Engineer: The target is a nitroreductase family deazaflavin-dependent oxidoreductase from Actinomycetes.

Target sequence: MSGAGDEQAPGGGRYRAETARWNPFVRSLGGARVLSALKLPFFLVRPPGAFGVLTTTGRKSGKARRKCVRVIRSGNEAYLVSIGGADAAWVKNVRANPAVRLRLRGGSMAGTVRELRDSAERDRARKAYCETISPFDYLMCAMHRNGRPTRTKIVELVRSWFATGTPLVVELRAPAPRRPVARIAR

Starting binder: NKMEDPEDVIFALGVFVGLYKELSKVLDGKDPEEKKRIQNRFLDSFAEIFEIVLPEKVYEEFKKFVKTLR

The predicted pose of the binder on its target:
Amino acid sequence: MSGAGDEQAPGGGRYRAETARWNPFVRSLGGARVLSALKLPFFLVRPPGAFGVLTTTGRKSGKARRKCVRVIRSGNEAYLVSIGGADAAWVKNVRANPAVRLRLRGGSMAGTVRELRDSAERDRARKAYCETISPFDYLMCAMHRNGRPTRTKIVELVRSWFATGTPLVVELRAPAPRRPVARIAR
Amino acid sequence: NKMEDPEDVIFALGVFVGLYKELSKVLDGKDPEEKKRIQNRFLDSFAEIFEIVLPEKVYEEFKKFVKTLR
């Protein structure tokens, strides 16, 4: 069972073996630096669909901390998952201060983070998070799993994240007013 | 599945170019035959991804460009 990896698809466990072949670059320090250097600046300007930038307040420093996340908006809520679970630094930050900003394709909004504990809400979040697939999810899939990316592979990957990580919801609020009266007076 | 926004296409192509250039740097000094094999596998993988997500006309241009790299 454990020797077959996380799934029983043809070649079970091959994701790990095949990513070692051509994807060690992505997992290496050099590859990780290239992805970070490309990903964050582009996401800060204009995140792709199904992705965004979460800004938290550093628990110790009080300073803004930014992380690119897969995030699915549904009305006034946005669902995301901490793949590292409760040990992730940004999760510790939101536990201390749940006020965050979330930059999505449509703009940046303030919000409040909470965990998904209600089973009906959790089921809705899981469905939205795992079944809302964007073109960039195919790039994500290819960076995490070997072989041709498919919808099935993407769904399996993000389902695994939802099940083993910490699902969270951001309750979004309207942006602040745009033009302060004091500026106009000058 | 297809990227409808030109900025998404530009970003995806940028990711490809950046990763290919960095891969080629990491492979400098390696056996030329091994380097080419690894690069071709990388190009094949991106061609599979881009066949799915790029608009058809853009994908055809991508394929022409990749041919010059092989």

Analyst: All structures and outcomes here are computed, and none has been measured in an experiment.

Engineer: The first variant swaps N to W at position 1, K to W at 2, D to E at 5 and F to W at 11. On the target, N1 hydrogen-bonds to Y138, K2 grazes P135, D5 forms a salt bridge with R46, and F11 rests on F42 and F43. What happens?

Analyst: Computed binding falls far below that of the starting design, our reference, and no reliable pose emerges. The added bulk may crowd the interface, but no single swap can be blamed.

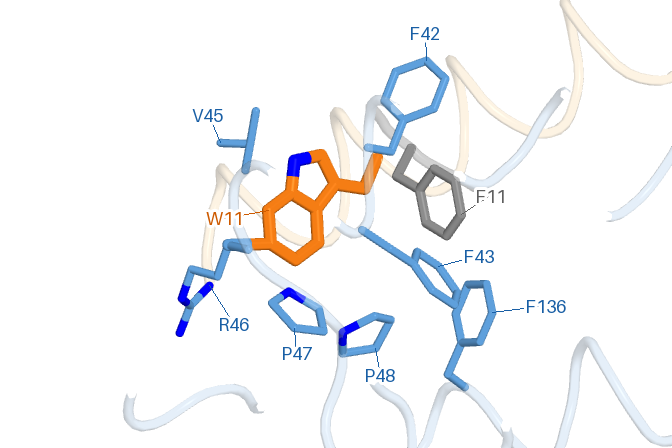
F to W at position 11 near target F42 and F43, with the old side chain gray, the new one orange and target residues blue. In every panel, a dashed line is a polar contact in that particular model; the description keeps to bonds found in a majority of the models.

Engineer: What about S to P at position 45, in the binder's second helix? The serine lies against target W22.

Analyst: The calculation strongly disfavors it and leaves the pose uncertain. Proline restricts the backbone, which this particular sequence and pose may not accommodate.

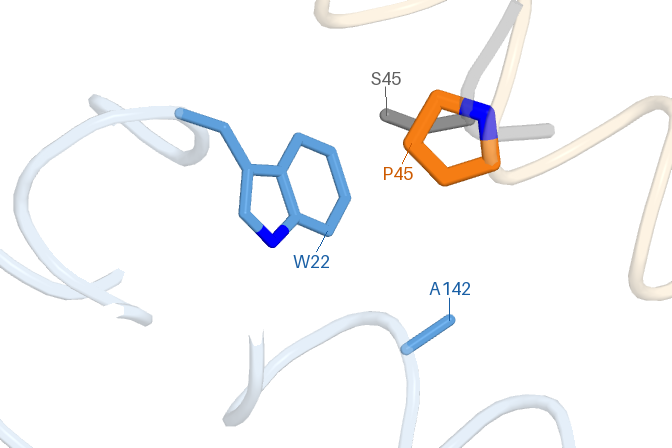
S to P at position 45, with target W22 and A142.

Engineer: And V to A at position 26, in the first helix? The valine only brushes target F25.

Analyst: Predicted binding is about the same, so the reference stays. Alanine makes no lasting contact, and binder E48 slips off target R148. The valine probably contributes little.

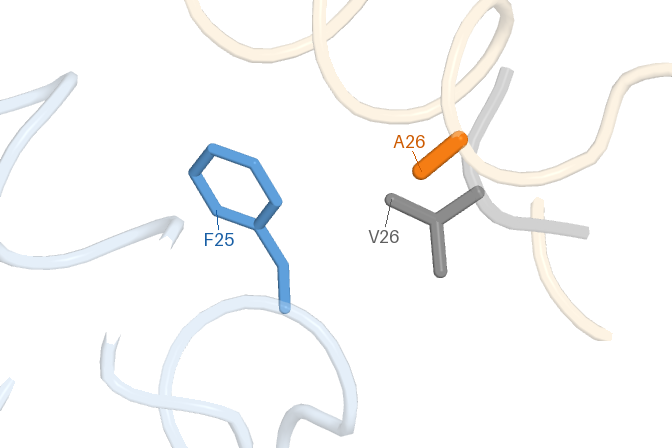
V to A at position 26, beside target F25.

Engineer: Binder E48 sits against target R148 from the second helix. Suppose we swap E to M at position 48?

Analyst: Computed binding hardly moves, and we keep glutamate. Methionine lies along target G147 and R148, suggesting that a negative charge is dispensable here.

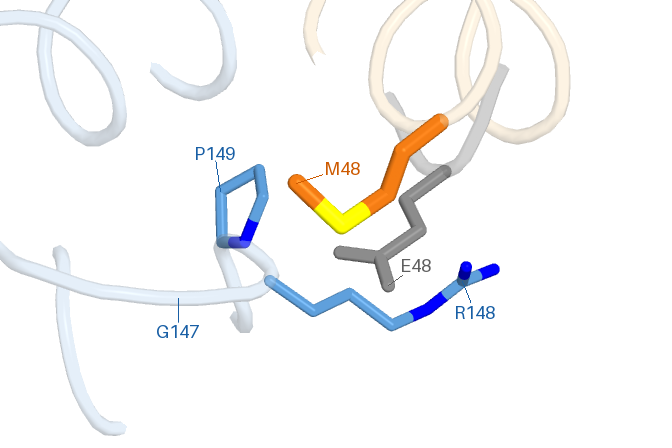
E to M at position 48, with target G147, R148 and P149.

Engineer: Further along is I to D at position 52. The isoleucine nestles among target Y138, R148 and P149.

Analyst: That variant is predicted to bind far worse, with no dependable pose. A short, charged side chain likely cannot replace the hydrophobic packing, even with an arginine nearby.

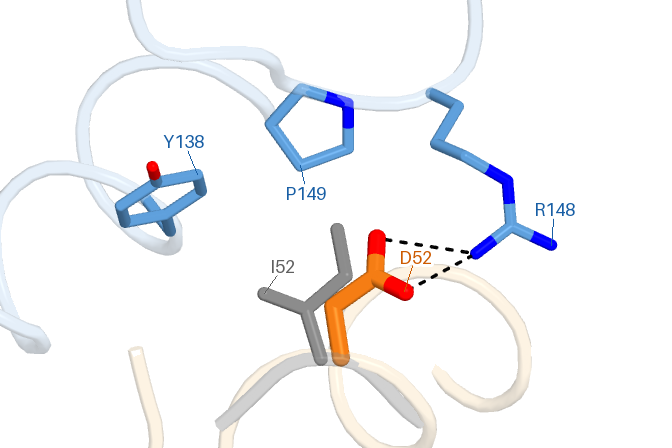
I to D at position 52, among target Y138, R148 and P149.

Engineer: How does D to K at position 8 fare? In the first helix, the aspartate forms salt bridges with target R46 and R105 and touches F136.

Analyst: Computed binding drops sharply, and the binder cannot be placed reliably. Lysine presumably turns attraction to those arginines into repulsion.

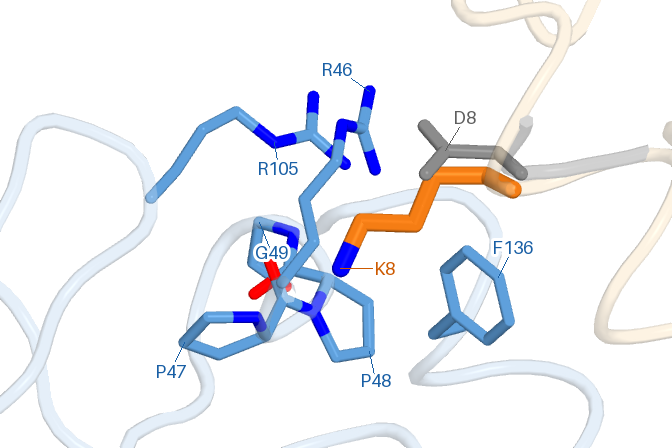
D to K at position 8, overlaid on the earlier pose, with target R46, R105 and F136.

Engineer: Back at the glutamate touching target R148, what about E to W at position 48?

Analyst: It is disfavored by the calculation, and the pose is doubtful. A broad, rigid ring may fit this loop less readily than a flexible chain.

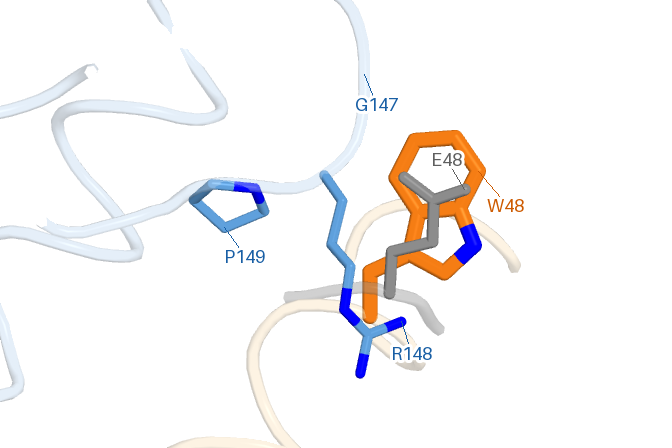
E to W at position 48, beside target G147, R148 and P149.

Engineer: Next comes A to M at position 12, in the first helix. The alanine has no consistent target contact.

Analyst: Computed binding goes up, making this the reference. Methionine reaches target F136 and L139, plausibly filling unused hydrophobic space. The pose also shifts: binder L19 meets target A37, binder E22 pairs with R33, and binder V26 touches S28.

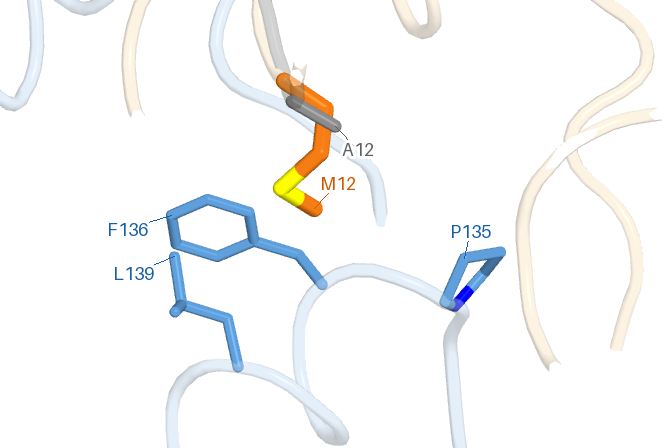
A to M at position 12, with target P135, F136 and L139.

Engineer: Now take K to Y at position 2, D to E at 8, S to V at 45 and E to Q at 48. On the target, K2 skims P135, D8 bridges R46 and R105, S45 hydrogen-bonds to R21 and W22, and E48 pairs with R21 and touches R148.

Analyst: Together they are predicted to bind much worse. In a shifted pose, Y2 finds no stable partner, E8 keeps only R105, V45 touches W22 without the hydrogen bonds, and Q48 merely grazes the R148 loop. The lost polar contacts may matter, though their effects cannot be separated.

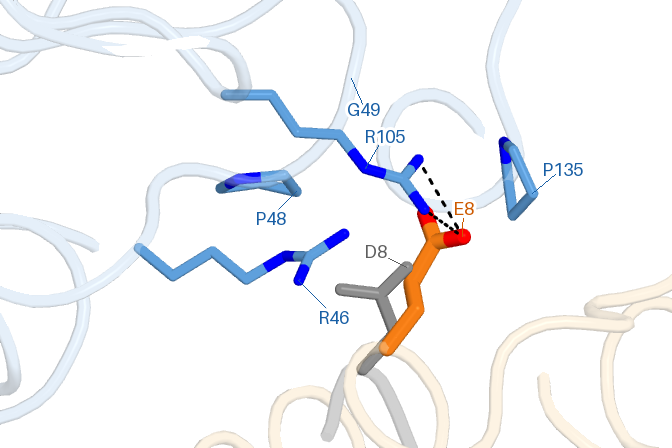
D to E at position 8, with target R46 and R105.

Engineer: What of M to K at position 12 with E to K at 48? The methionine covers target F136 and L139, while the glutamate contacts target R21 and R148.

Analyst: The pair is heavily disfavored by the calculation and yields no trustworthy pose. Putting charge on that hydrophobic patch is a plausible cause, but neither swap is isolated.

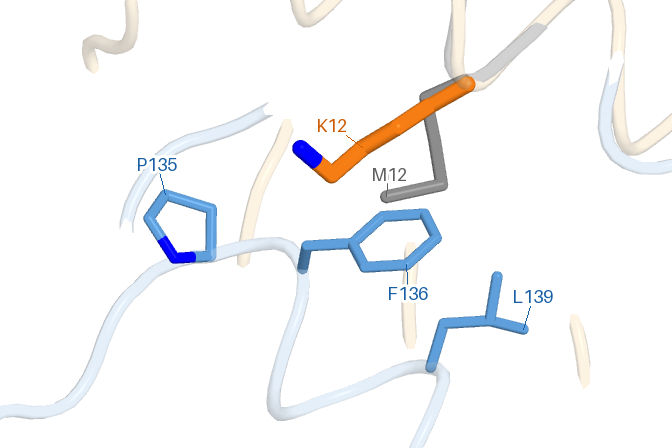
M to K at position 12, overlaid on the earlier pose, with target F136 and L139.

Engineer: Consider E to A at position 7 and E to K at 22. These first-helix glutamates form salt bridges with target R46 and R33, respectively.

Analyst: This variant is predicted to bind better and becomes the reference. A7 still touches R46, while K22 lies on target V34 and L38, perhaps using its hydrocarbon stem. The contacts with target A37 and S28 disappear. Neither salt bridge seems essential, but either swap could drive the gain.

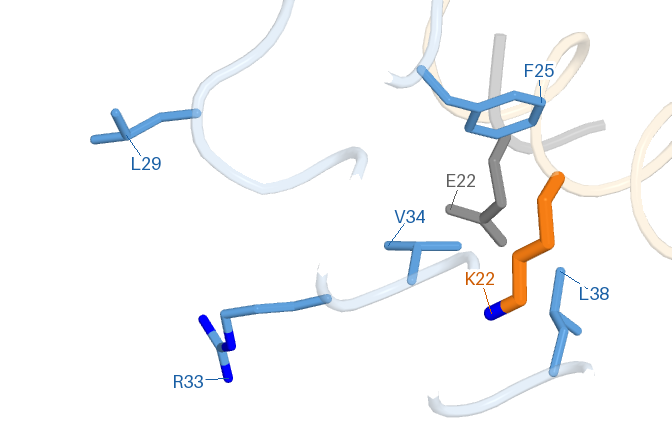
E to K at position 22, with target R33, V34 and L38.

Engineer: And I to A at position 49, in the second helix? The isoleucine contacts target Y138, L139 and A142.

Analyst: The calculation favors it, so it carries forward. Alanine retains only L139, but binder F11, M12 and V15 gain target V45, P48 and F42, respectively, while binder F42 leaves target F25. The smaller side chain may let the first helix settle more snugly.

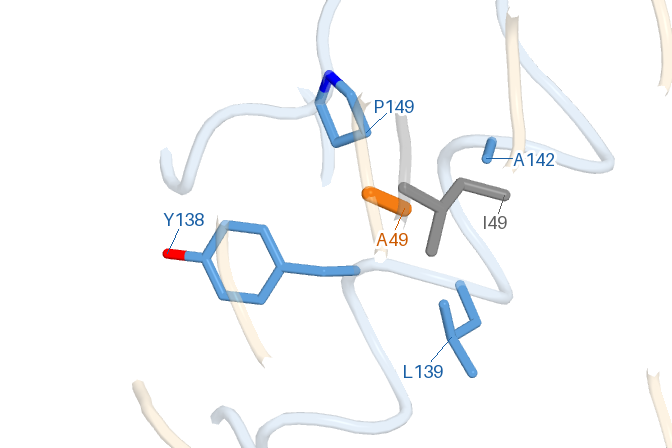
I to A at position 49, with target Y138, L139 and A142.

Engineer: What about A to G at position 7 with D to Y at 8? The alanine touches target R46, and the aspartate pairs with R46 and R105.

Analyst: Computed binding goes down steeply. Glycine scarcely reaches R46. Tyrosine spreads over target R46, P47, P48 and R105, hydrogen-bonding to R105 and the P47 backbone. Those contacts may not repay the lost salt bridges, and glycine could also loosen the helix.

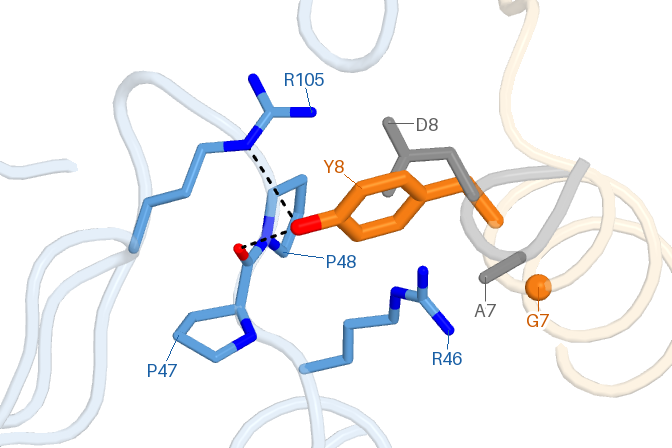
D to Y at position 8 and A to G at 7, with target R46, P47, P48 and R105.

Engineer: And D to E at position 8 alone, replacing that same partner of R46 and R105?

Analyst: It is predicted to bind worse. Glutamate holds R105 but loses R46, and binder I38 and S45 lose target W22 and A142. Aspartate's shorter reach apparently suits the arginine pair.

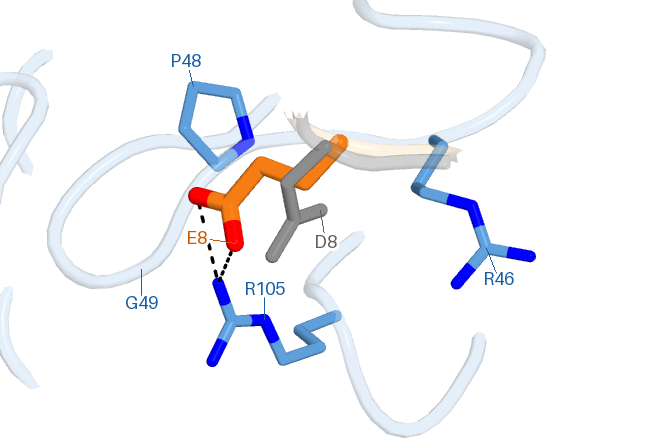
D to E at position 8, with target R46 and R105.

Engineer: Then there is V to L at position 15, R to Q at 41, S to P at 45 and E to R at 48. On the target, V15 touches F42, R41 touches W22, S45 touches A142, and E48 lies against R148, hydrogen-bonding to its backbone.

Analyst: Computed binding rises, and this becomes the reference. L15 reaches target M1, K39, F42 and F136. Q41 and P45 keep their predecessors' partners, and R48 rests on R148 despite the like charge. Binder F42 gains target F25 and M143, and binder F46 gains A142. Broader hydrophobic packing may explain the result, but no swap earns sole credit. Proline at 45, disfavored earlier, is tolerated in this setting.

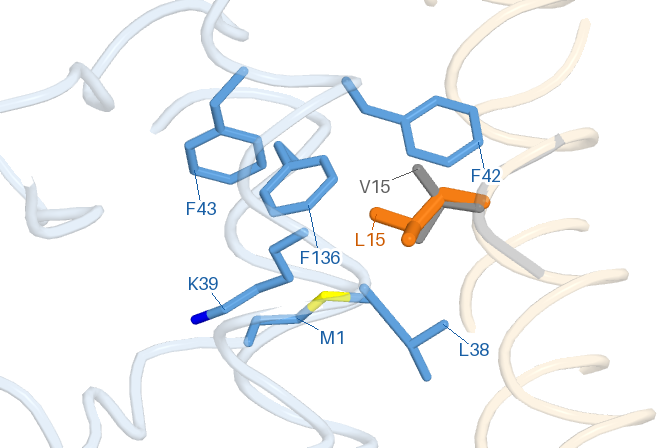
V to L at position 15, with target M1, K39, F42 and F136.

Engineer: Which design comes out best overall?

Analyst: That last variant, predicted to bind far better than the start, with a confidently modelled interface.

Final binder: NKMEDPADVIFMLGLFVGLYKKLSKVLDGKDPEEKKRIQNQFLDPFARAFEIVLPEKVYEEFKKFVKTLR

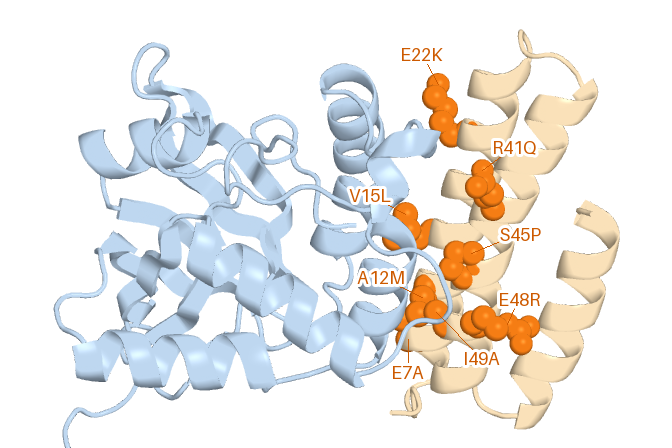
The whole final complex, with the target pale blue, the binder pale orange and side chains that differ from the start as orange spheres.

Engineer: So what does this target want from a binder?

Analyst: The predictions favor a broad hydrophobic face with a well-placed negative charge. Binder D8 pairs with target R46 and R105, M12 covers F136 and L139, and I52 sits against Y138 and R148. Binder F11, L15, L19, F42 and F46 extend the hydrophobic face, though their individual contributions are untested. Small alanine is favored over isoleucine at 49, while 48 accepts several flexible side chains, depending on context.

The predictions argue against lengthening or reversing the charged side chain at 8, aspartate at 52, tryptophan at 48 and, less certainly, lysine at 12. Proline at 45 is disfavored on its own in the starting design and is accepted only alongside other swaps.